Designing a minibinder for a cyanobacterial calcium-binding protein

The target was a calcium-binding protein from Cyanophyceae.

Target sequence: MGGEGNDTFDGKDTKTPLILYGDAGDDVLTGGKYHDTLKGGDGKDWLTGGGGADKFVYDNPFQGIDTITDFVAGKDTIVVSAAGFRGGLLANTVLAASQFALGSSAGDAGDRFIYNNTTGELYWDVDGTGAIGQVKLANLSGKPAVNYTDIYVGA

Starting binder: AGDEIPLSYYDRRLKRLYEVRIPRSELGPISTELLDIAESLRRRPPAERRRYFEEAVRRLLAARAAA

Computed backbone of the complex, before any changes:
Amino acid sequence: MGGEGNDTFDGKDTKTPLILYGDAGDDVLTGGKYHDTLKGGDGKDWLTGGGGADKFVYDNPFQGIDTITDFVAGKDTIVVSAAGFRGGLLANTVLAASQFALGSSAGDAGDRFIYNNTTGELYWDVDGTGAIGQVKLANLSGKPAVNYTDIYVGA
Amino acid sequence: AGDEIPLSYYDRRLKRLYEVRIPRSELGPISTELLDIAESLRRRPPAERRRYFEEAVRRLLAARAAA
Repeated sequence: MGGEGNDTFDGKDTKTPLILYGDAGDDVLTGGKYHDTLKGGDGKDWLTGGGGADKFVYDNPFQGIDTITDFVAGKDTIVVSAAGFRGGLLANTVLAASQFALGSSAGDAGDRFIYNNTTGELYWDVDGTGAIGQVKLANLSGKPAVNYTDIYVGA
Repeated sequence: AGDEIPLSYYDRRLKRLYEVRIPRSELGPISTELLDIAESLRRRPPAERRRYFEEAVRRLLAARAAA
């Protein structure tokens, strides 16, 4: 049973950059036309950045599967925690190109984020082609042309 | 001084916006730390959350200016 603690915030008409945190529950969070920062938290969240260059923040790969409705490659950013994701990510930099793969699964042992550009599905894989299976992180509606430069690794 | 902008945090549990003014140049660099501050507010009495948010943001900016 879902539903408890689920909230909706529509920031479309707000006049400032927004910081939106959903915490637990299945939330619907919508930013405005400025540079917004959205963290769905735990649960299956529906996230819309709106205009501006927006950040979608993940603490770890196990926070449920979110839908990002309007991600714009080259403008918006997915921010992940090196400490929370692990897998040999280097903190405080853009994701290494060698750690990103297009397709349905990792192509080599160094891959960490896998994006299927025919479905819009983003995955995390802690060991690439190793024995540990990948975990779905998000659905990106509209199947934007995401690459490694759209992912920033924070602390 | 300089170019400051308003920034808003939405507290979904209280359905309340908290607004602070920050230098425009800080909007990107501190956005994830602002999420950490926002998360910590849940441990504060509702009536005090606005003040705690504003004070925490002020301390963060001061620490960055000193570094």

All structures and outcomes here were computed, and none was checked by experiment.

The first candidate, S8L, came out behind the starting design in the prediction. Serine 8, on the binder's first strand, had hydrogen-bonded to target T16 while its backbone paired with target P17 and I19. Leucine has no hydroxyl to offer, and the mutant could not be placed reliably. The starting design remained the template, the best design so far and the base for further mutations.

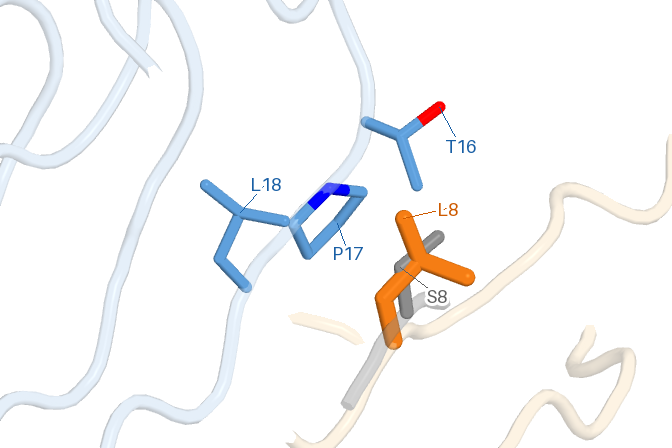
S8L near target T16, P17 and L18, with the old side chain gray, the new one orange and target residues blue. Here and below, any dashes link polar atoms that lie close in one sampled model; only those that persist from model to model count as bonds in the text.

Y10L, on the same strand, was expected to hurt. The tyrosine had rested against target F9 and paired its backbone with target I19. With leucine, the binding geometry became uncertain, perhaps because a shorter, branched side chain could not replace the contact between aromatic rings.

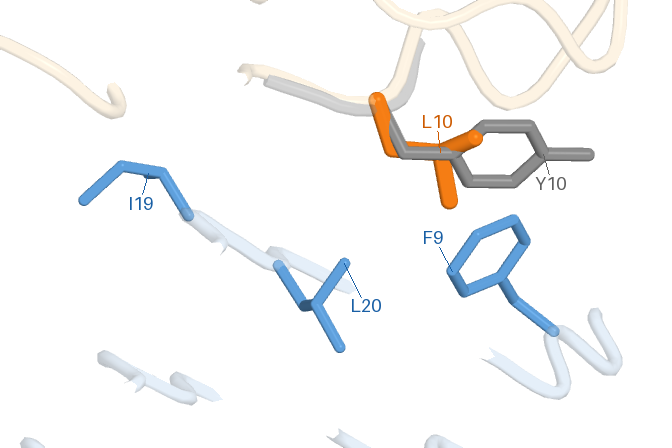
Y10L beside target F9, I19 and L20.

R12D+L27W fell behind in the prediction. The binder's loop residue R12 had formed salt bridges with target D7 and D27, while L27, in its first helix, touched target P17 and H35. Aspartate may have been repelled by that acidic patch, or tryptophan may have been too bulky, but no dependable complex emerged and neither mutation was tested alone.

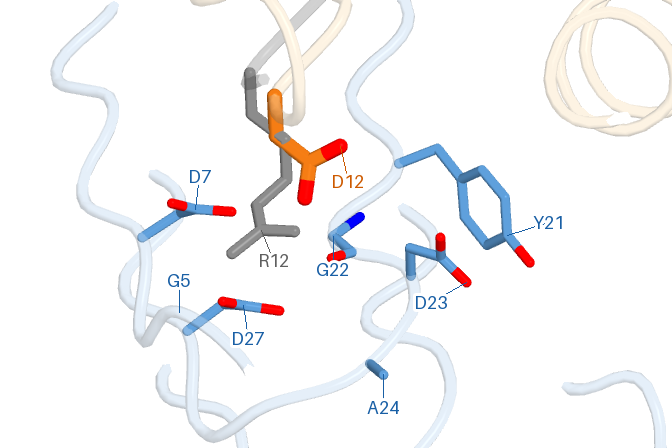
R12D among target D7, G22, D23 and D27.

With S8Y, the prediction put the candidate far behind. Its placement was unresolved, so no replacement for the serine's bond to target T16 could be identified. Tyrosine has a hydroxyl too, but carries it at the end of a large ring, probably too far out to do the same job.

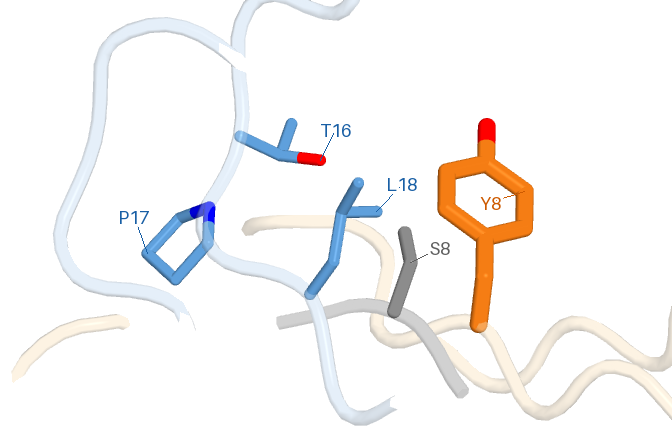
S8Y next to target T16, P17 and L18.

L35Y+E39G, both in the binder's second helix, came out behind. L35 had nestled among target I19, T37, K39 and V57, and E39 had leaned on target Y21. The candidate had no convincing binding mode. Tyrosine could have crowded the leucine's site, while glycine removes a side chain and tends to loosen helices.

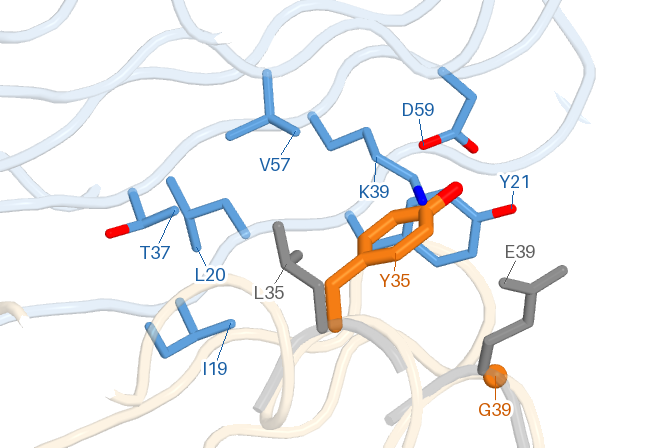
L35Y+E39G laid onto the template's pose, with target I19, Y21, T37, K39 and V57.

The first-strand mutation L7F was expected to hurt. Leucine had lain against target P17 and I19, whereas the phenylalanine version could not be positioned with confidence. Both side chains are hydrophobic, so size or shape was the likelier problem.

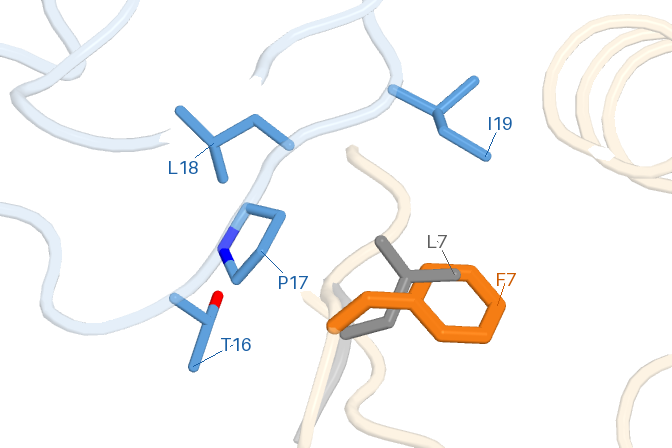
L7F alongside target P17 and I19.

L7V+R24E came out ahead in the prediction and became the template. Valine kept the contacts with target P17 and I19, and its beta-branched shape generally suits strands. Position 24, in the binder's first helix, had no consistent target contact before or after. Elsewhere, binder L17 reached target F9, while binder L27 lost target H35 and binder T32 lost target V57. A steadier strand is a plausible explanation, though either mutation could have contributed.

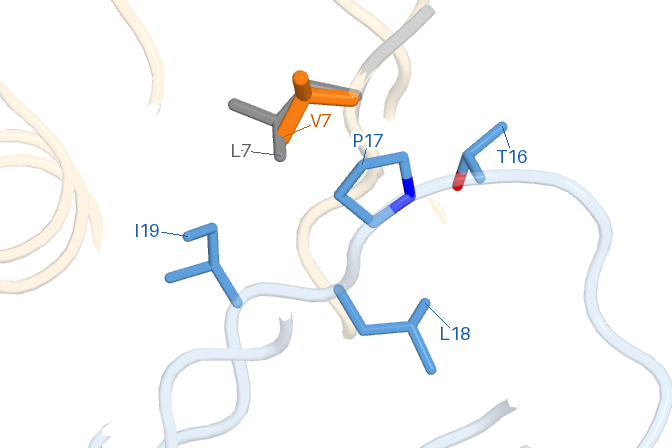
L7V alongside target P17 and I19.

L34P landed far behind the new template in the prediction. The leucine, in the second helix, had covered part of target I19, and with proline no reliable arrangement was found. Proline lacks the backbone hydrogen that helices use for bonding, so it probably distorted this part of the binder.

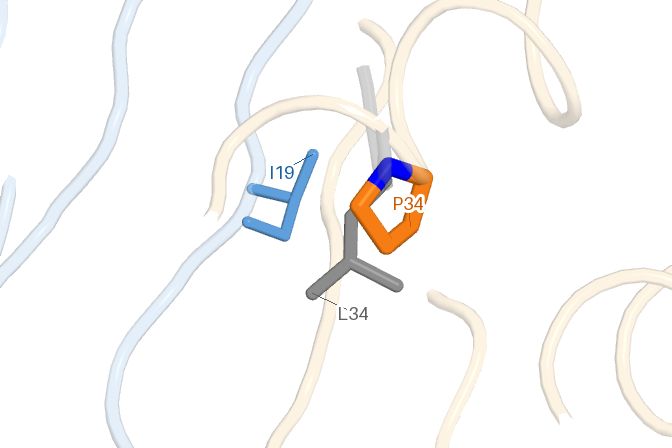
L34P laid onto the template's pose, with target I19.

The first-strand pair I5V+S8N was expected to hurt badly. I5 had only grazed target P17, whereas S8 was hydrogen-bonded to target T16, P17 and I19. The candidate's position on the target was uncertain. The earlier serine replacements made S8N the stronger suspect, even though asparagine is polar, but I5V could not be cleared.

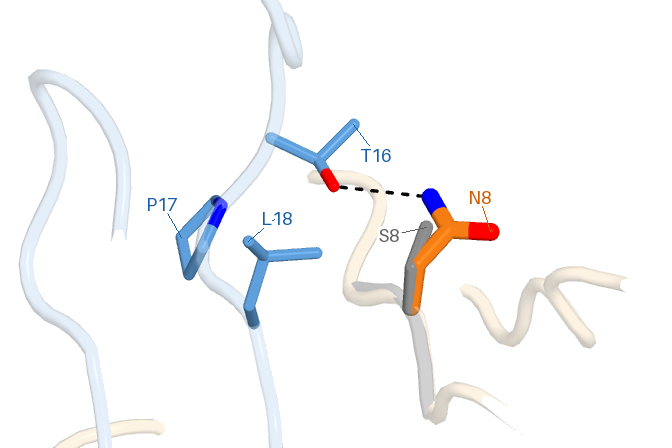
S8N near target T16, P17 and L18.

R42F came out about level in the prediction, leaving the template unchanged. From the second helix, arginine had contacted target Y21, hydrogen-bonded to its backbone and formed a salt bridge with target D23. Phenylalanine merely brushed D23. Meanwhile, binder R12 gained a salt bridge to D23 and gave up bonds to target G5 and D27, a shift that may have compensated.

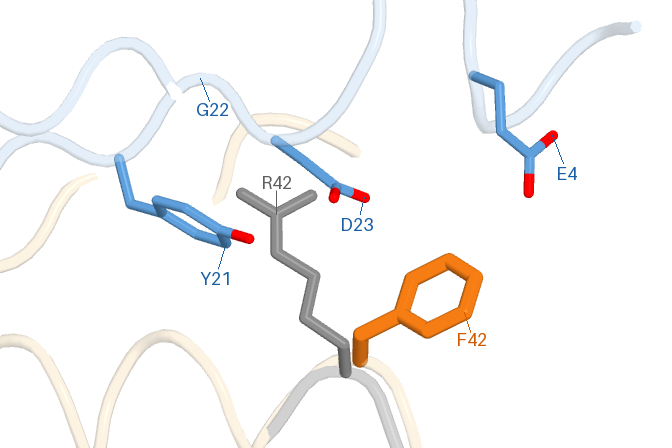
R42F with target E4, Y21, G22 and D23.

For P6A+L35Y, the result was a large predicted setback. P6, on the first strand, had touched target T16, and L35 had filled the space among target I19, T37, K39 and V57. The new contacts could not be established. Both candidates carrying L35Y had now fallen behind, hinting at limited room there, although each included another mutation.

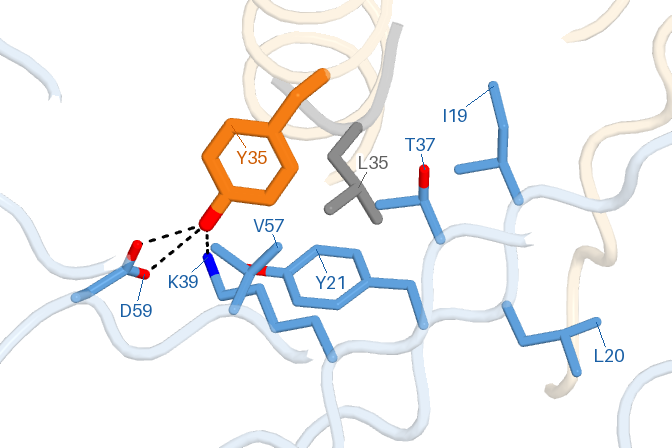
L35Y among target I19, T37, K39 and V57.

Y9V+R12H was expected to help, and both mutations were carried forward. Valine preserved the first strand's contact with target I19. In the loop, histidine lay against target D7 and D23, giving up arginine's salt bridges to target D7 and D27 and its hydrogen bonds to the target backbone. Binder Y10 gained contact with target L20 and binder L35 with target Y21, while R42 sat less closely against target D23. Better packing may have outweighed the lost polar bonds, which are often worth little when exposed to water. The credit belonged to the pair.

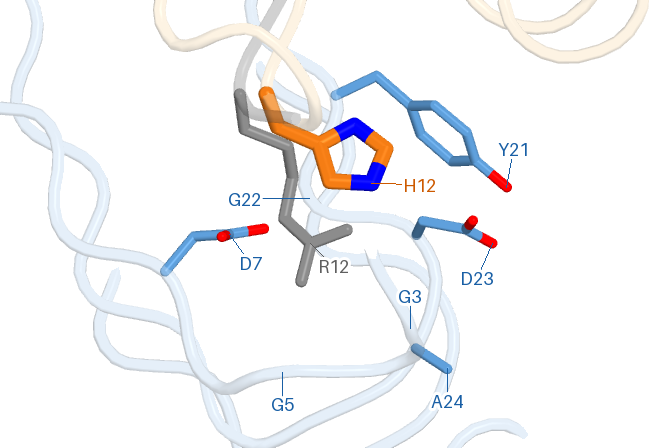
R12H near target D7, G22 and D23.

S8L+R42L came out far behind in the prediction. L8 kept the backbone pairing with target P17 and I19 and touched target L18, but lost serine's hydrogen bonds to target T16. L42 traded a salt bridge with target D23 for a glancing contact. Either loss could have mattered, though S8L had already hurt on its own.

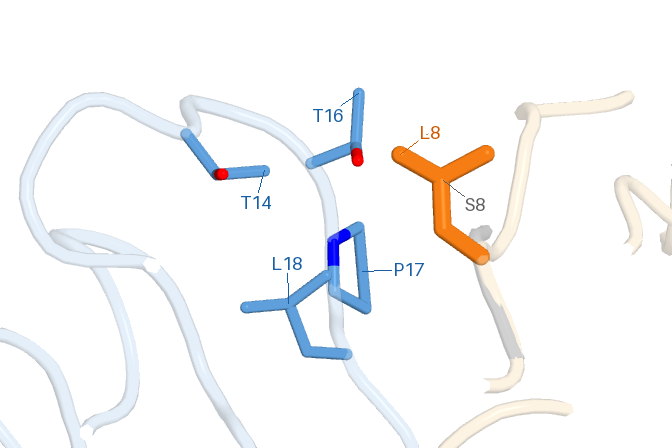
S8L with target T14, T16, P17 and L18.

G28D+L34M moved ahead in the prediction and took over as the template. Glycine 28, in the first helix, had reached target K55 through a backbone hydrogen bond. Aspartate kept that bond and added a salt bridge to the lysine. Methionine maintained leucine's contact with target I19, while binder S8 lost its backbone bond to target T16. The new charge pair was the most visible gain, but the flexible methionine may also have fitted better.

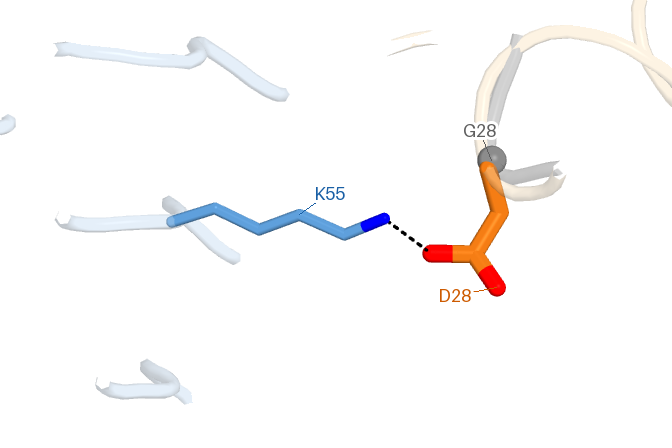
G28D facing target K55.

S8L, tried alone on this template, was expected to hurt severely. Leucine again kept the backbone pairing, touched target L18 and lost the hydrogen bond to target T16. Binder I5 even gained contact with target P17, and binder Y10 and H12 formed backbone bonds with target Y21. Those additions did not rescue it, suggesting that serine's small size and well-placed hydroxyl mattered more.

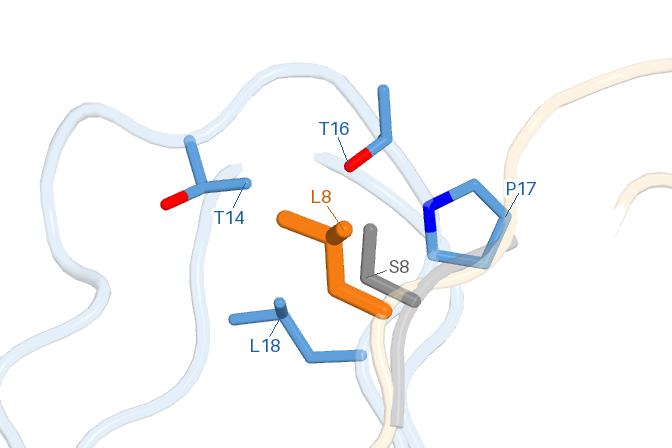
S8L beside target T14, T16, P17 and L18.

R42L by itself came out ahead in the prediction and was kept. The salt bridge to target D23 gave way to a contact with target Y21, whose ring is a natural partner for leucine. Binder H12 also gained a hydrogen bond to target D7, and binder D36 a salt bridge to target K39. Phenylalanine had made no such Y21 contact on an earlier template, so shape probably counted as well as hydrophobicity. The result also pointed to S8L as the liability in S8L+R42L.

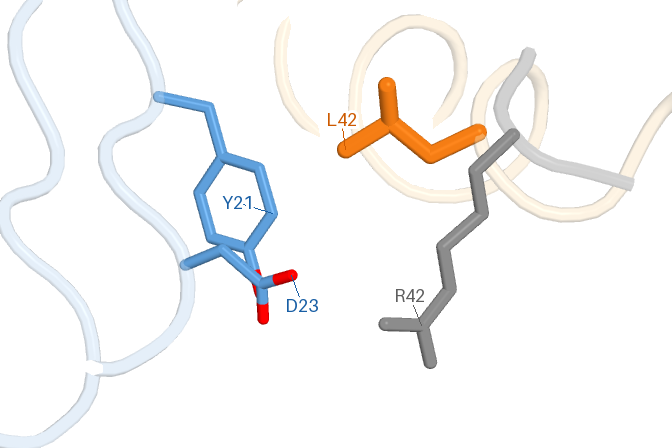
R42L near target Y21 and D23.

That candidate was the best overall, carrying L7V+Y9V+R12H+R24E+G28D+L34M+R42L. It came out far ahead of the starting design in the prediction, with a confidently modelled interface.

Final binder: AGDEIPVSVYDHRLKRLYEVRIPESELDPISTEMLDIAESLLRRPPAERRRYFEEAVRRLLAARAAA

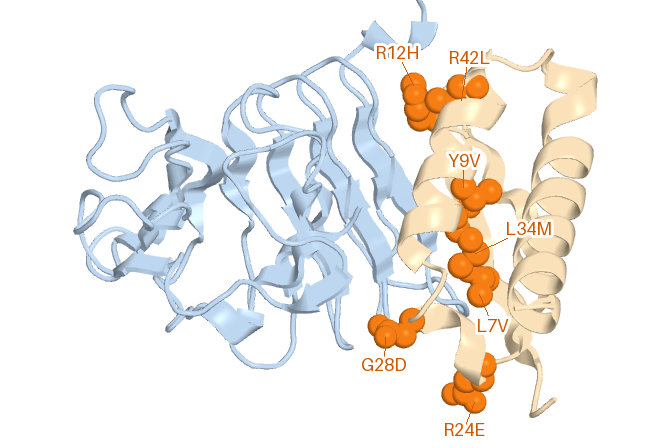
The whole final complex, with the target pale blue, the binder pale orange and side chains changed from the start as orange spheres.

Against this target, the predictions favored a binder strand paired with target P17 and I19 through the backbones of binder positions 8 and 10. Serine at 8 was the clearest preference, as every candidate with leucine, tyrosine or asparagine there fell behind. Tyrosine at 10, lying against target F9 and L20, was preferred to leucine. Compact valines suited binder positions 7 and 9, and histidine at 12 sat well against target D7 and D23, although each arrived with a second mutation.

On the binder's helices, the predictions favored aliphatic or flexible hydrophobic side chains over target I19 and Y21: methionine at 34 and leucine at 35 and 42. Around them, the best design matched charges, with binder D28 meeting target K55, binder D36 and E39 meeting target K39, and binder R13 meeting target D23. The changes to avoid were replacing serine 8, losing the ring at 10, and placing phenylalanine at 7 or proline at 34. Tyrosine at 35, aspartate at 12, tryptophan at 27 and glycine at 39 also looked unfavorable, on the weaker evidence of paired mutations.